# A nanobody against streptococcal acyl carrier protein

We start with a nanobody that sits side-on against acyl carrier protein from Streptococcus, using its framework as well as all three CDR loops.

Here is the target: MTKDEIYARIQKILVEQKGEDFLISPDLSLNDQIAEDSVEVMEFVISLEDEFGMDISDHDIENLTTLSDIVSYIQNKNVR

And here is the starting design: QVQLVESGGGVVQPGRSLRLSCAASGFTLGDYSSGWYRQAPGKQRELVASIFSDESGTYYADSVKGRFTISRDNSKNTMYLQMNSLKPEDTAVYYCAKLTLLGDGKYEIVWGQGTQVTVSS

Numbering runs sequentially along each chain, not by an antibody scheme. Every structure and binding outcome here is a computed prediction, with nothing measured at the bench.

Much of the site is a target loop running from Glu20 to Leu28. The binder's framework surrounds target Asp21 with Tyr37, Trp111 and a salt bridge from Arg45. CDR2 reaches the neighbouring helix, while CDR3 lies across target Phe22, Leu23 and Gln33. We compare each variant with the best design so far, which we call the template.

## T100R

Thr100, in the binder's CDR3, has no lasting contact with the target, and we swap it for arginine. So here's the deal with T100R: it is predicted to bind worse. The variant has no reliable pose, and there is no lost contact at this position to explain why.

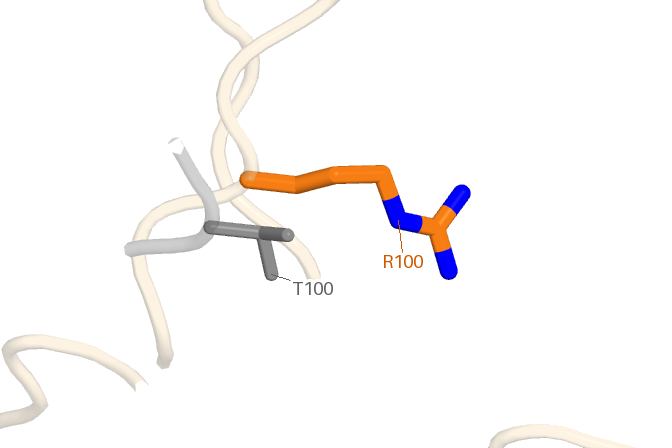
T100R, with the old side chain gray and the new one orange; target residues, blue in close-ups, are too distant to appear here. The close-ups each come from a single predicted structure, whose polar contacts are dashed; a bond that most other predictions lack is treated as absent in the text.

## G57N

Gly57, in the binder's CDR2, just grazes target Asp4 and now becomes asparagine. Set against the template, this variant has inferior predicted binding. Its placement is uncertain, so we can only suggest that a polar side chain is awkward to accommodate beside the helix.

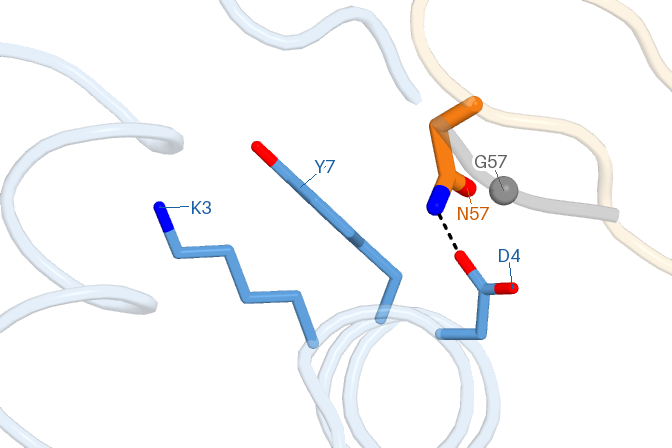
G57N beside target Lys3, Asp4 and Tyr7.

## G57A

Now the same glycine, by target Asp4, gains only a methyl group. The G57A swap compromises predicted affinity, and again no dependable pose emerges. In this template, the loop may benefit from glycine's small size or backbone freedom.

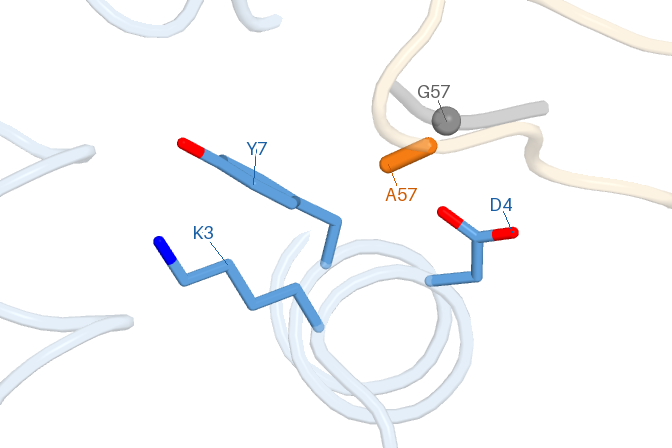
G57A beside target Lys3, Asp4 and Tyr7.

## Y59H

The binder's Tyr59, also in CDR2, rests on Ala8 and Gln11 of the target helix. We replace it with histidine. Following Y59H, the target is expected to be bound less well than by the template. The new contacts are uncertain, but a smaller, more polar ring plausibly covers less of the helix.

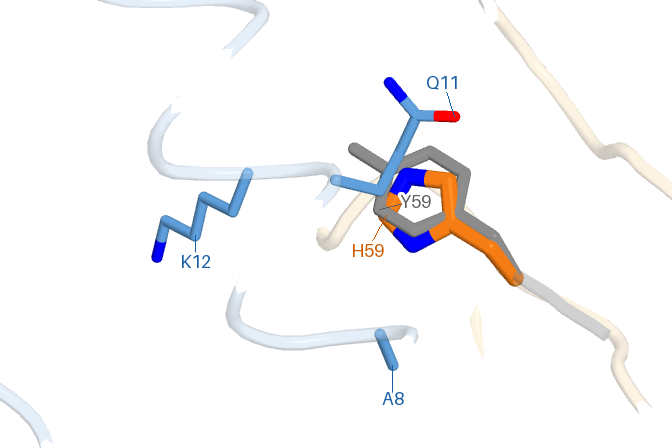
Y59H laid onto the earlier design's pose, with target Ala8, Gln11 and Lys12.

## Y107V

In CDR3, the binder's Tyr107 leans on target Phe22 and Gln33, and here it becomes valine. What Y107V does to modelled binding is weaken it. We get no trustworthy pose; perhaps a branched side chain fits against that phenylalanine less well than a ring does.

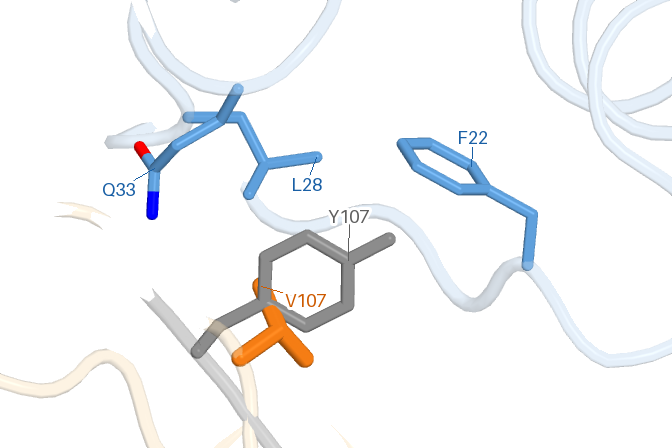
Y107V with target Phe22, Leu28 and Gln33.

## I109S

Further along CDR3, Ile109 brushes target Asp21 and Leu23, and we swap it for serine. The deal with I109S is that it binds worse in the prediction. The complex is poorly defined, but losing hydrophobic cover near target Leu23 is a reasonable guess at the cause.

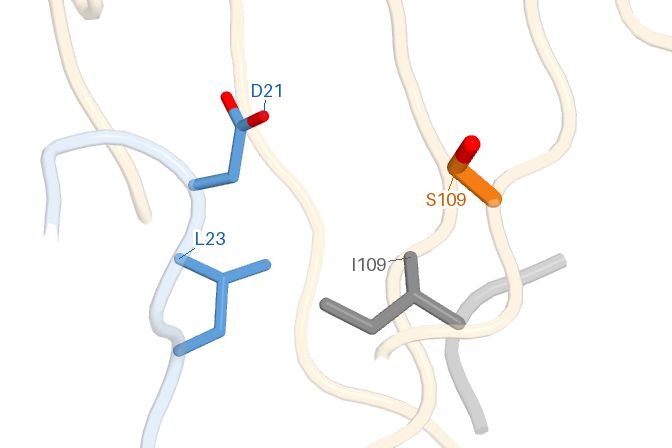
I109S with target Asp21 and Leu23.

## S33T

Our template is still the starting design. Its Ser33, in CDR1, hydrogen-bonds to target Ser25 and now becomes threonine. Set against the template, the S33T variant proves far superior in predicted binding, and we carry it forward.

Threonine keeps the hydrogen bond and also nestles against target Leu23 and Ser25. Elsewhere, binder Gln44 meets target Glu20 and the backbone of binder Gly105 bonds to target Gln33, while binder Leu99 leaves target Leu23. The likely lesson is that one added methyl fills a small gap without giving up the hydroxyl.

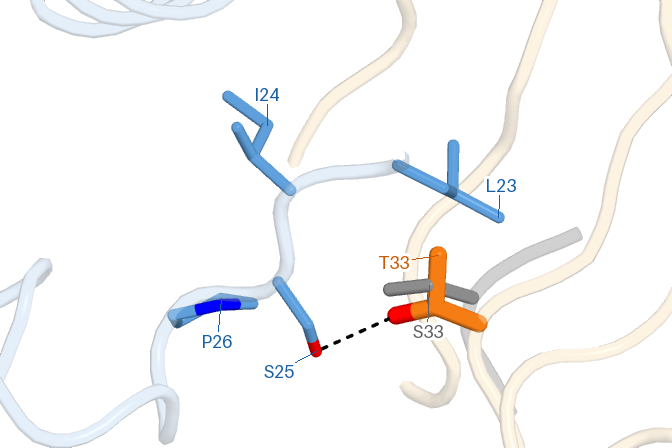
S33T with target Leu23, Ile24, Ser25 and Pro26.

## T33I and Y107W

Binder Thr33, on target Leu23 and Ser25, becomes isoleucine, while binder Tyr107, on target Phe22 and Gln33, becomes tryptophan. The pair severely compromises predicted affinity and leaves no credible pose. Isoleucine cannot make the side-chain hydrogen bond, and tryptophan may be too bulky, but we cannot divide the blame.

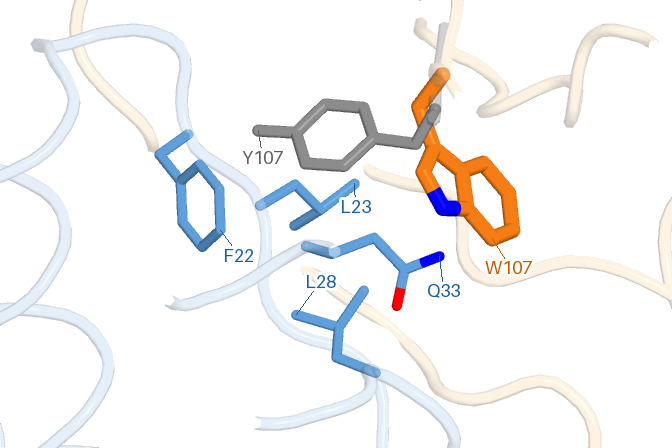
Y107W laid onto the earlier design's pose, with target Phe22, Leu23, Leu28 and Gln33.

## L102T and Y107P

Both swaps are in the binder's CDR3. Leu102, which has no stable target contact, becomes threonine, and Tyr107, on target Phe22 and Gln33, becomes proline. Following these swaps, the target is predicted to be bound better, so both enter the template.

Proline keeps both of tyrosine's partners, and Thr102 stays off the target. Around them, the contacts shift: binder Leu99 settles on target Leu23 and Leu28, binder Lys106 bonds to the backbone of target Asp32, and binder Leu101 lets go of target Asp27 and Leu28. Proline may stiffen the loop in a useful shape, though this variant alone cannot separate the two swaps.

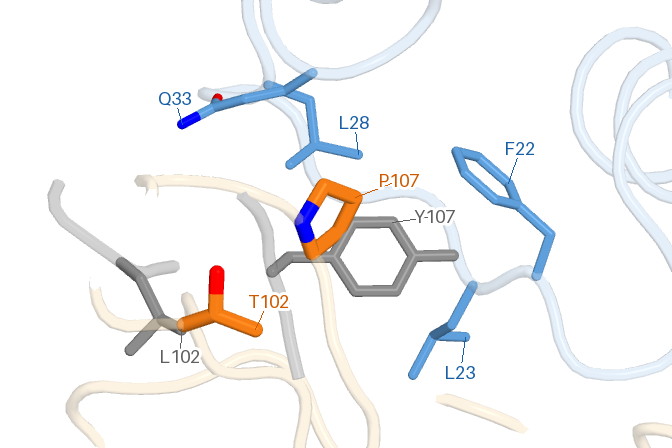
Y107P and L102T with target Phe22, Leu23, Leu28 and Gln33.

## Y59G and I109M

Binder Tyr59, on target Ala8 and Gln11, becomes glycine. Binder Ile109, which now rests on target Leu23, becomes methionine. What this pair does to computed binding is weaken it sharply.

Methionine still reaches target Leu23, but glycine loses hold of the helix. Binder Gln44 also parts from target Glu20, and binder Leu101 from target Gln33. The missing ring is the likelier culprit, given Y59H, although methionine may contribute.

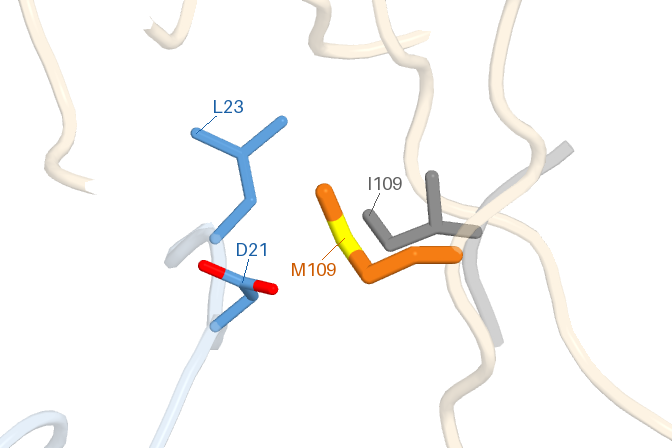
I109M with target Asp21 and Leu23.

## T33S and I109D

Binder Thr33, on target Leu23 and Ser25, returns to serine, and binder Ile109, on that same leucine, becomes aspartate. Here's the deal with this variant: predicted binding is far worse, with no settled pose. One swap undoes a helpful change and the other puts a negative charge near target Leu23 and the acidic Asp21, so both could hurt.

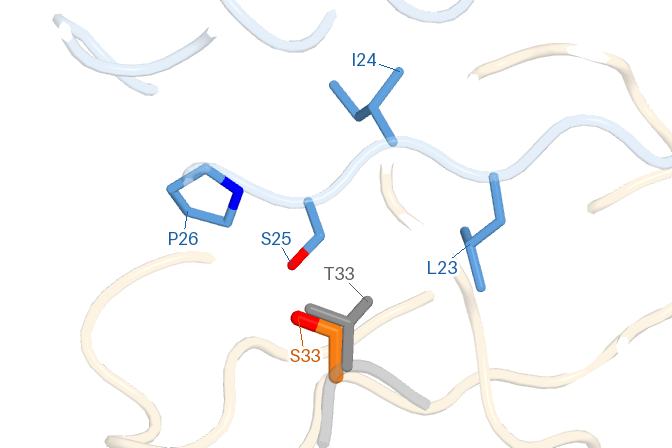
T33S laid onto the earlier design's pose, with target Leu23, Ile24, Ser25 and Pro26.

## G57A and T58K

In the binder's CDR2, Gly57 and Thr58 both skim target Asp4. They become alanine and lysine. Set against the template, the variant is about equal in predicted binding, and neither swap is kept.

The alanine now meets target Tyr7, while the lysine makes only glancing contact with target Asp4 despite their opposite charges. Binder Leu99 loses target Leu28, and binder Leu101 loses target Gln33, so gains and losses may cancel. G57A alone was harmful earlier, which suggests that its effect depends on the surrounding sequence.

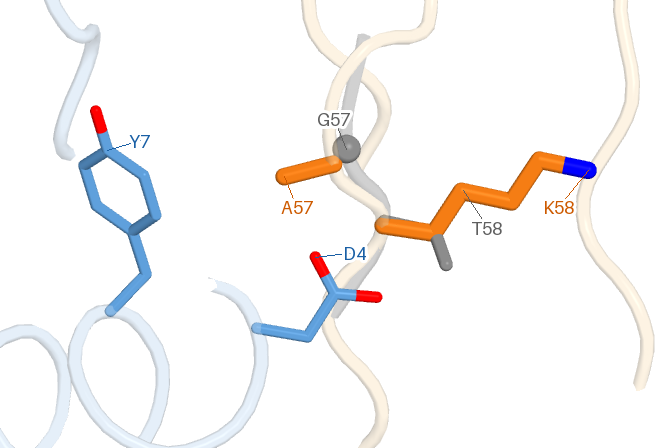
G57A and T58K with target Asp4 and Tyr7.

## L101F

The binder's Leu101, in CDR3, lies against target Gln33 and becomes phenylalanine. The L101F swap greatly compromises predicted affinity. The ring keeps that contact and adds target Leu28, which binder Leu99 loses. It may be crowding its neighbour, but the contacts alone do not explain so large a drop.

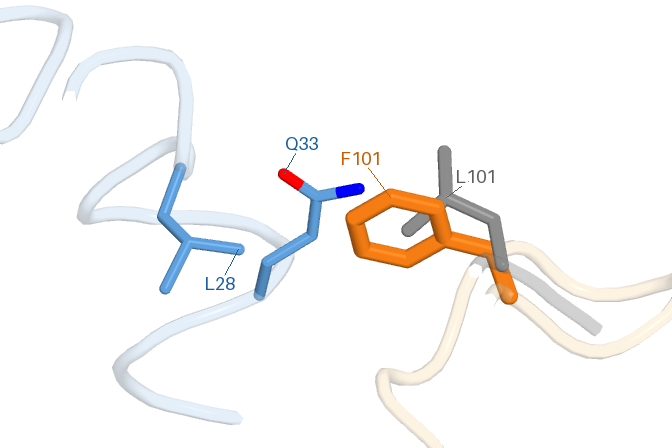
L101F with target Leu28 and Gln33.

## T33G and S56N

Binder Thr33, on target Leu23 and Ser25, becomes glycine, and Ser56, in CDR2 at the fringe of target Asp4, becomes asparagine. Following these swaps, we expect the target to be bound far worse than by the template.

The asparagine stays peripheral. Glycine loses the hydrogen bond and only brushes target Leu23 and Ile24. Binder Tyr37 moves its hydrogen bond from the backbone of target Asp21 to that of Glu20, binder Phe52 loses target Pro26, and binder Tyr32 picks up target Asp27. Removing threonine probably lets the interface slip, although that swap is not tested alone.

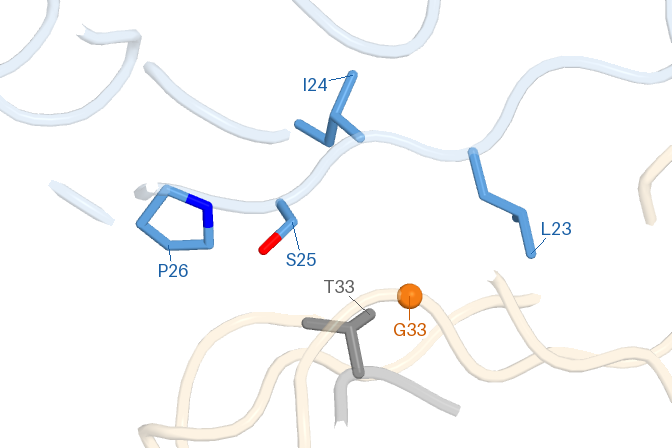
T33G with target Leu23, Ile24, Ser25 and Pro26.

## D54S

Asp54, in the binder's CDR2, has no consistent target contact, and we swap it for serine. What D54S does to predicted binding is strengthen it, so it joins the template.

Serine only grazes target Pro26 and Asp27, but its neighbour Glu55 now hydrogen-bonds to target Tyr7 and lies against both that ring and target Pro26. Binder Leu99 gives up target Leu28. Removing a negative charge near target Asp27 plausibly lets CDR2 come closer.

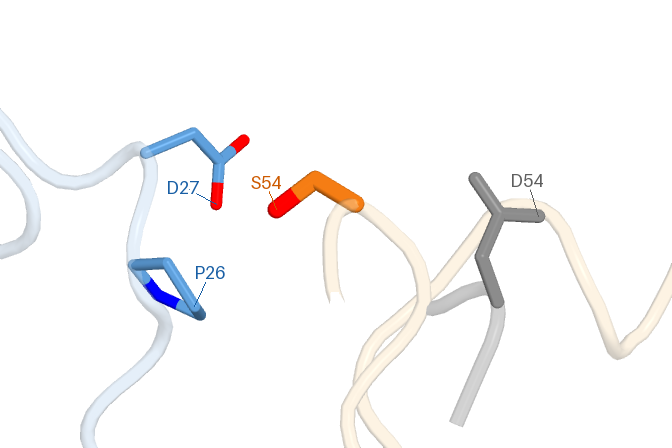
D54S, with the old binder laid onto the new pose, beside target Pro26 and Asp27.

## P107Y

Binder Pro107, on target Phe22 and Gln33, goes back to tyrosine. The deal with P107Y is that it is predicted to bind worse, so proline stays.

Tyrosine contacts target Phe22 and Leu28 and bonds to the backbone of target Leu23, while binder Leu101 regains target Asp27 and Leu28. But binder Ile109 comes off target Leu23, and binder Glu55 loses its packing against target Tyr7. This single swap supports a benefit from proline itself, probably through loop shape.

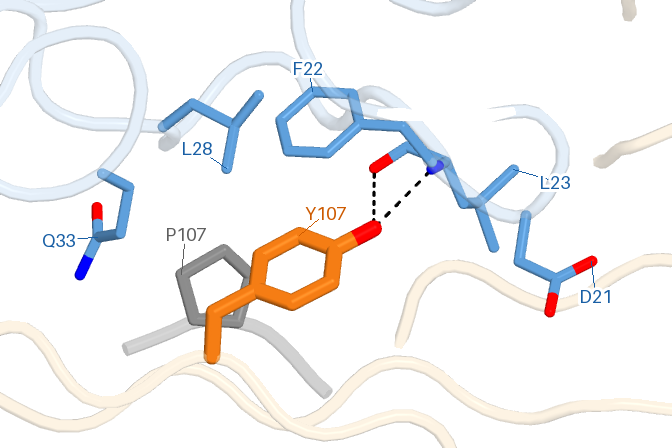
P107Y with target Asp21, Phe22, Leu23, Leu28 and Gln33.

## What this target wants

The best design overall carries S33T, D54S, L102T and Y107P. It has a confidently modelled interface and is predicted to bind far better than the start.

Here is its sequence: QVQLVESGGGVVQPGRSLRLSCAASGFTLGDYTSGWYRQAPGKQRELVASIFSSESGTYYADSVKGRFTISRDNSKNTMYLQMNSLKPEDTAVYYCAKLTLTGDGKPEIVWGQGTQVTVSS

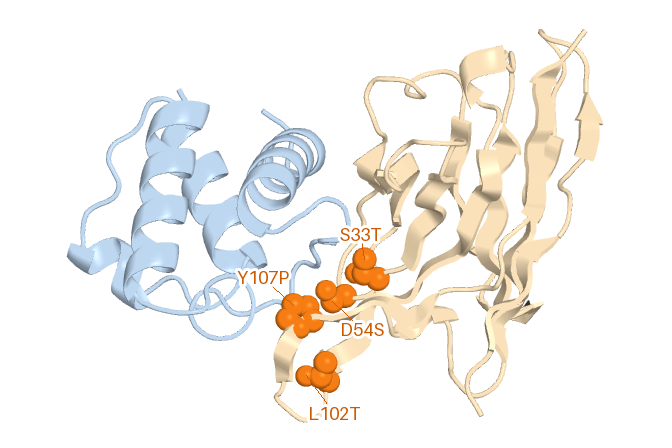
The whole final complex, target pale blue and binder pale orange, with side chains that differ from the start as orange spheres.

The predictions favor threonine at binder position 33, offering a hydroxyl to target Ser25 and packing to target Leu23. In CDR3, they favor proline at 107 against target Phe22 and Gln33, a hydrophobic isoleucine at 109, and leucine over phenylalanine at 101. In CDR2, they favor tyrosine at 59 on the helix and a small, neutral serine at 54. Binder Thr102 is never tested alone. The binder's Tyr37, Arg45 and Trp111 hold target Asp21, while its Leu47, Phe52 and Leu99 supply hydrophobic contact, though none of these is varied.

The predictions argue against arginine at binder position 100, against stripping away the side chains that cover target Leu23 and the helix, and against acidic groups facing the target's own, as at binder position 54. Above all, they favor a close fit along the target loop over added bulk.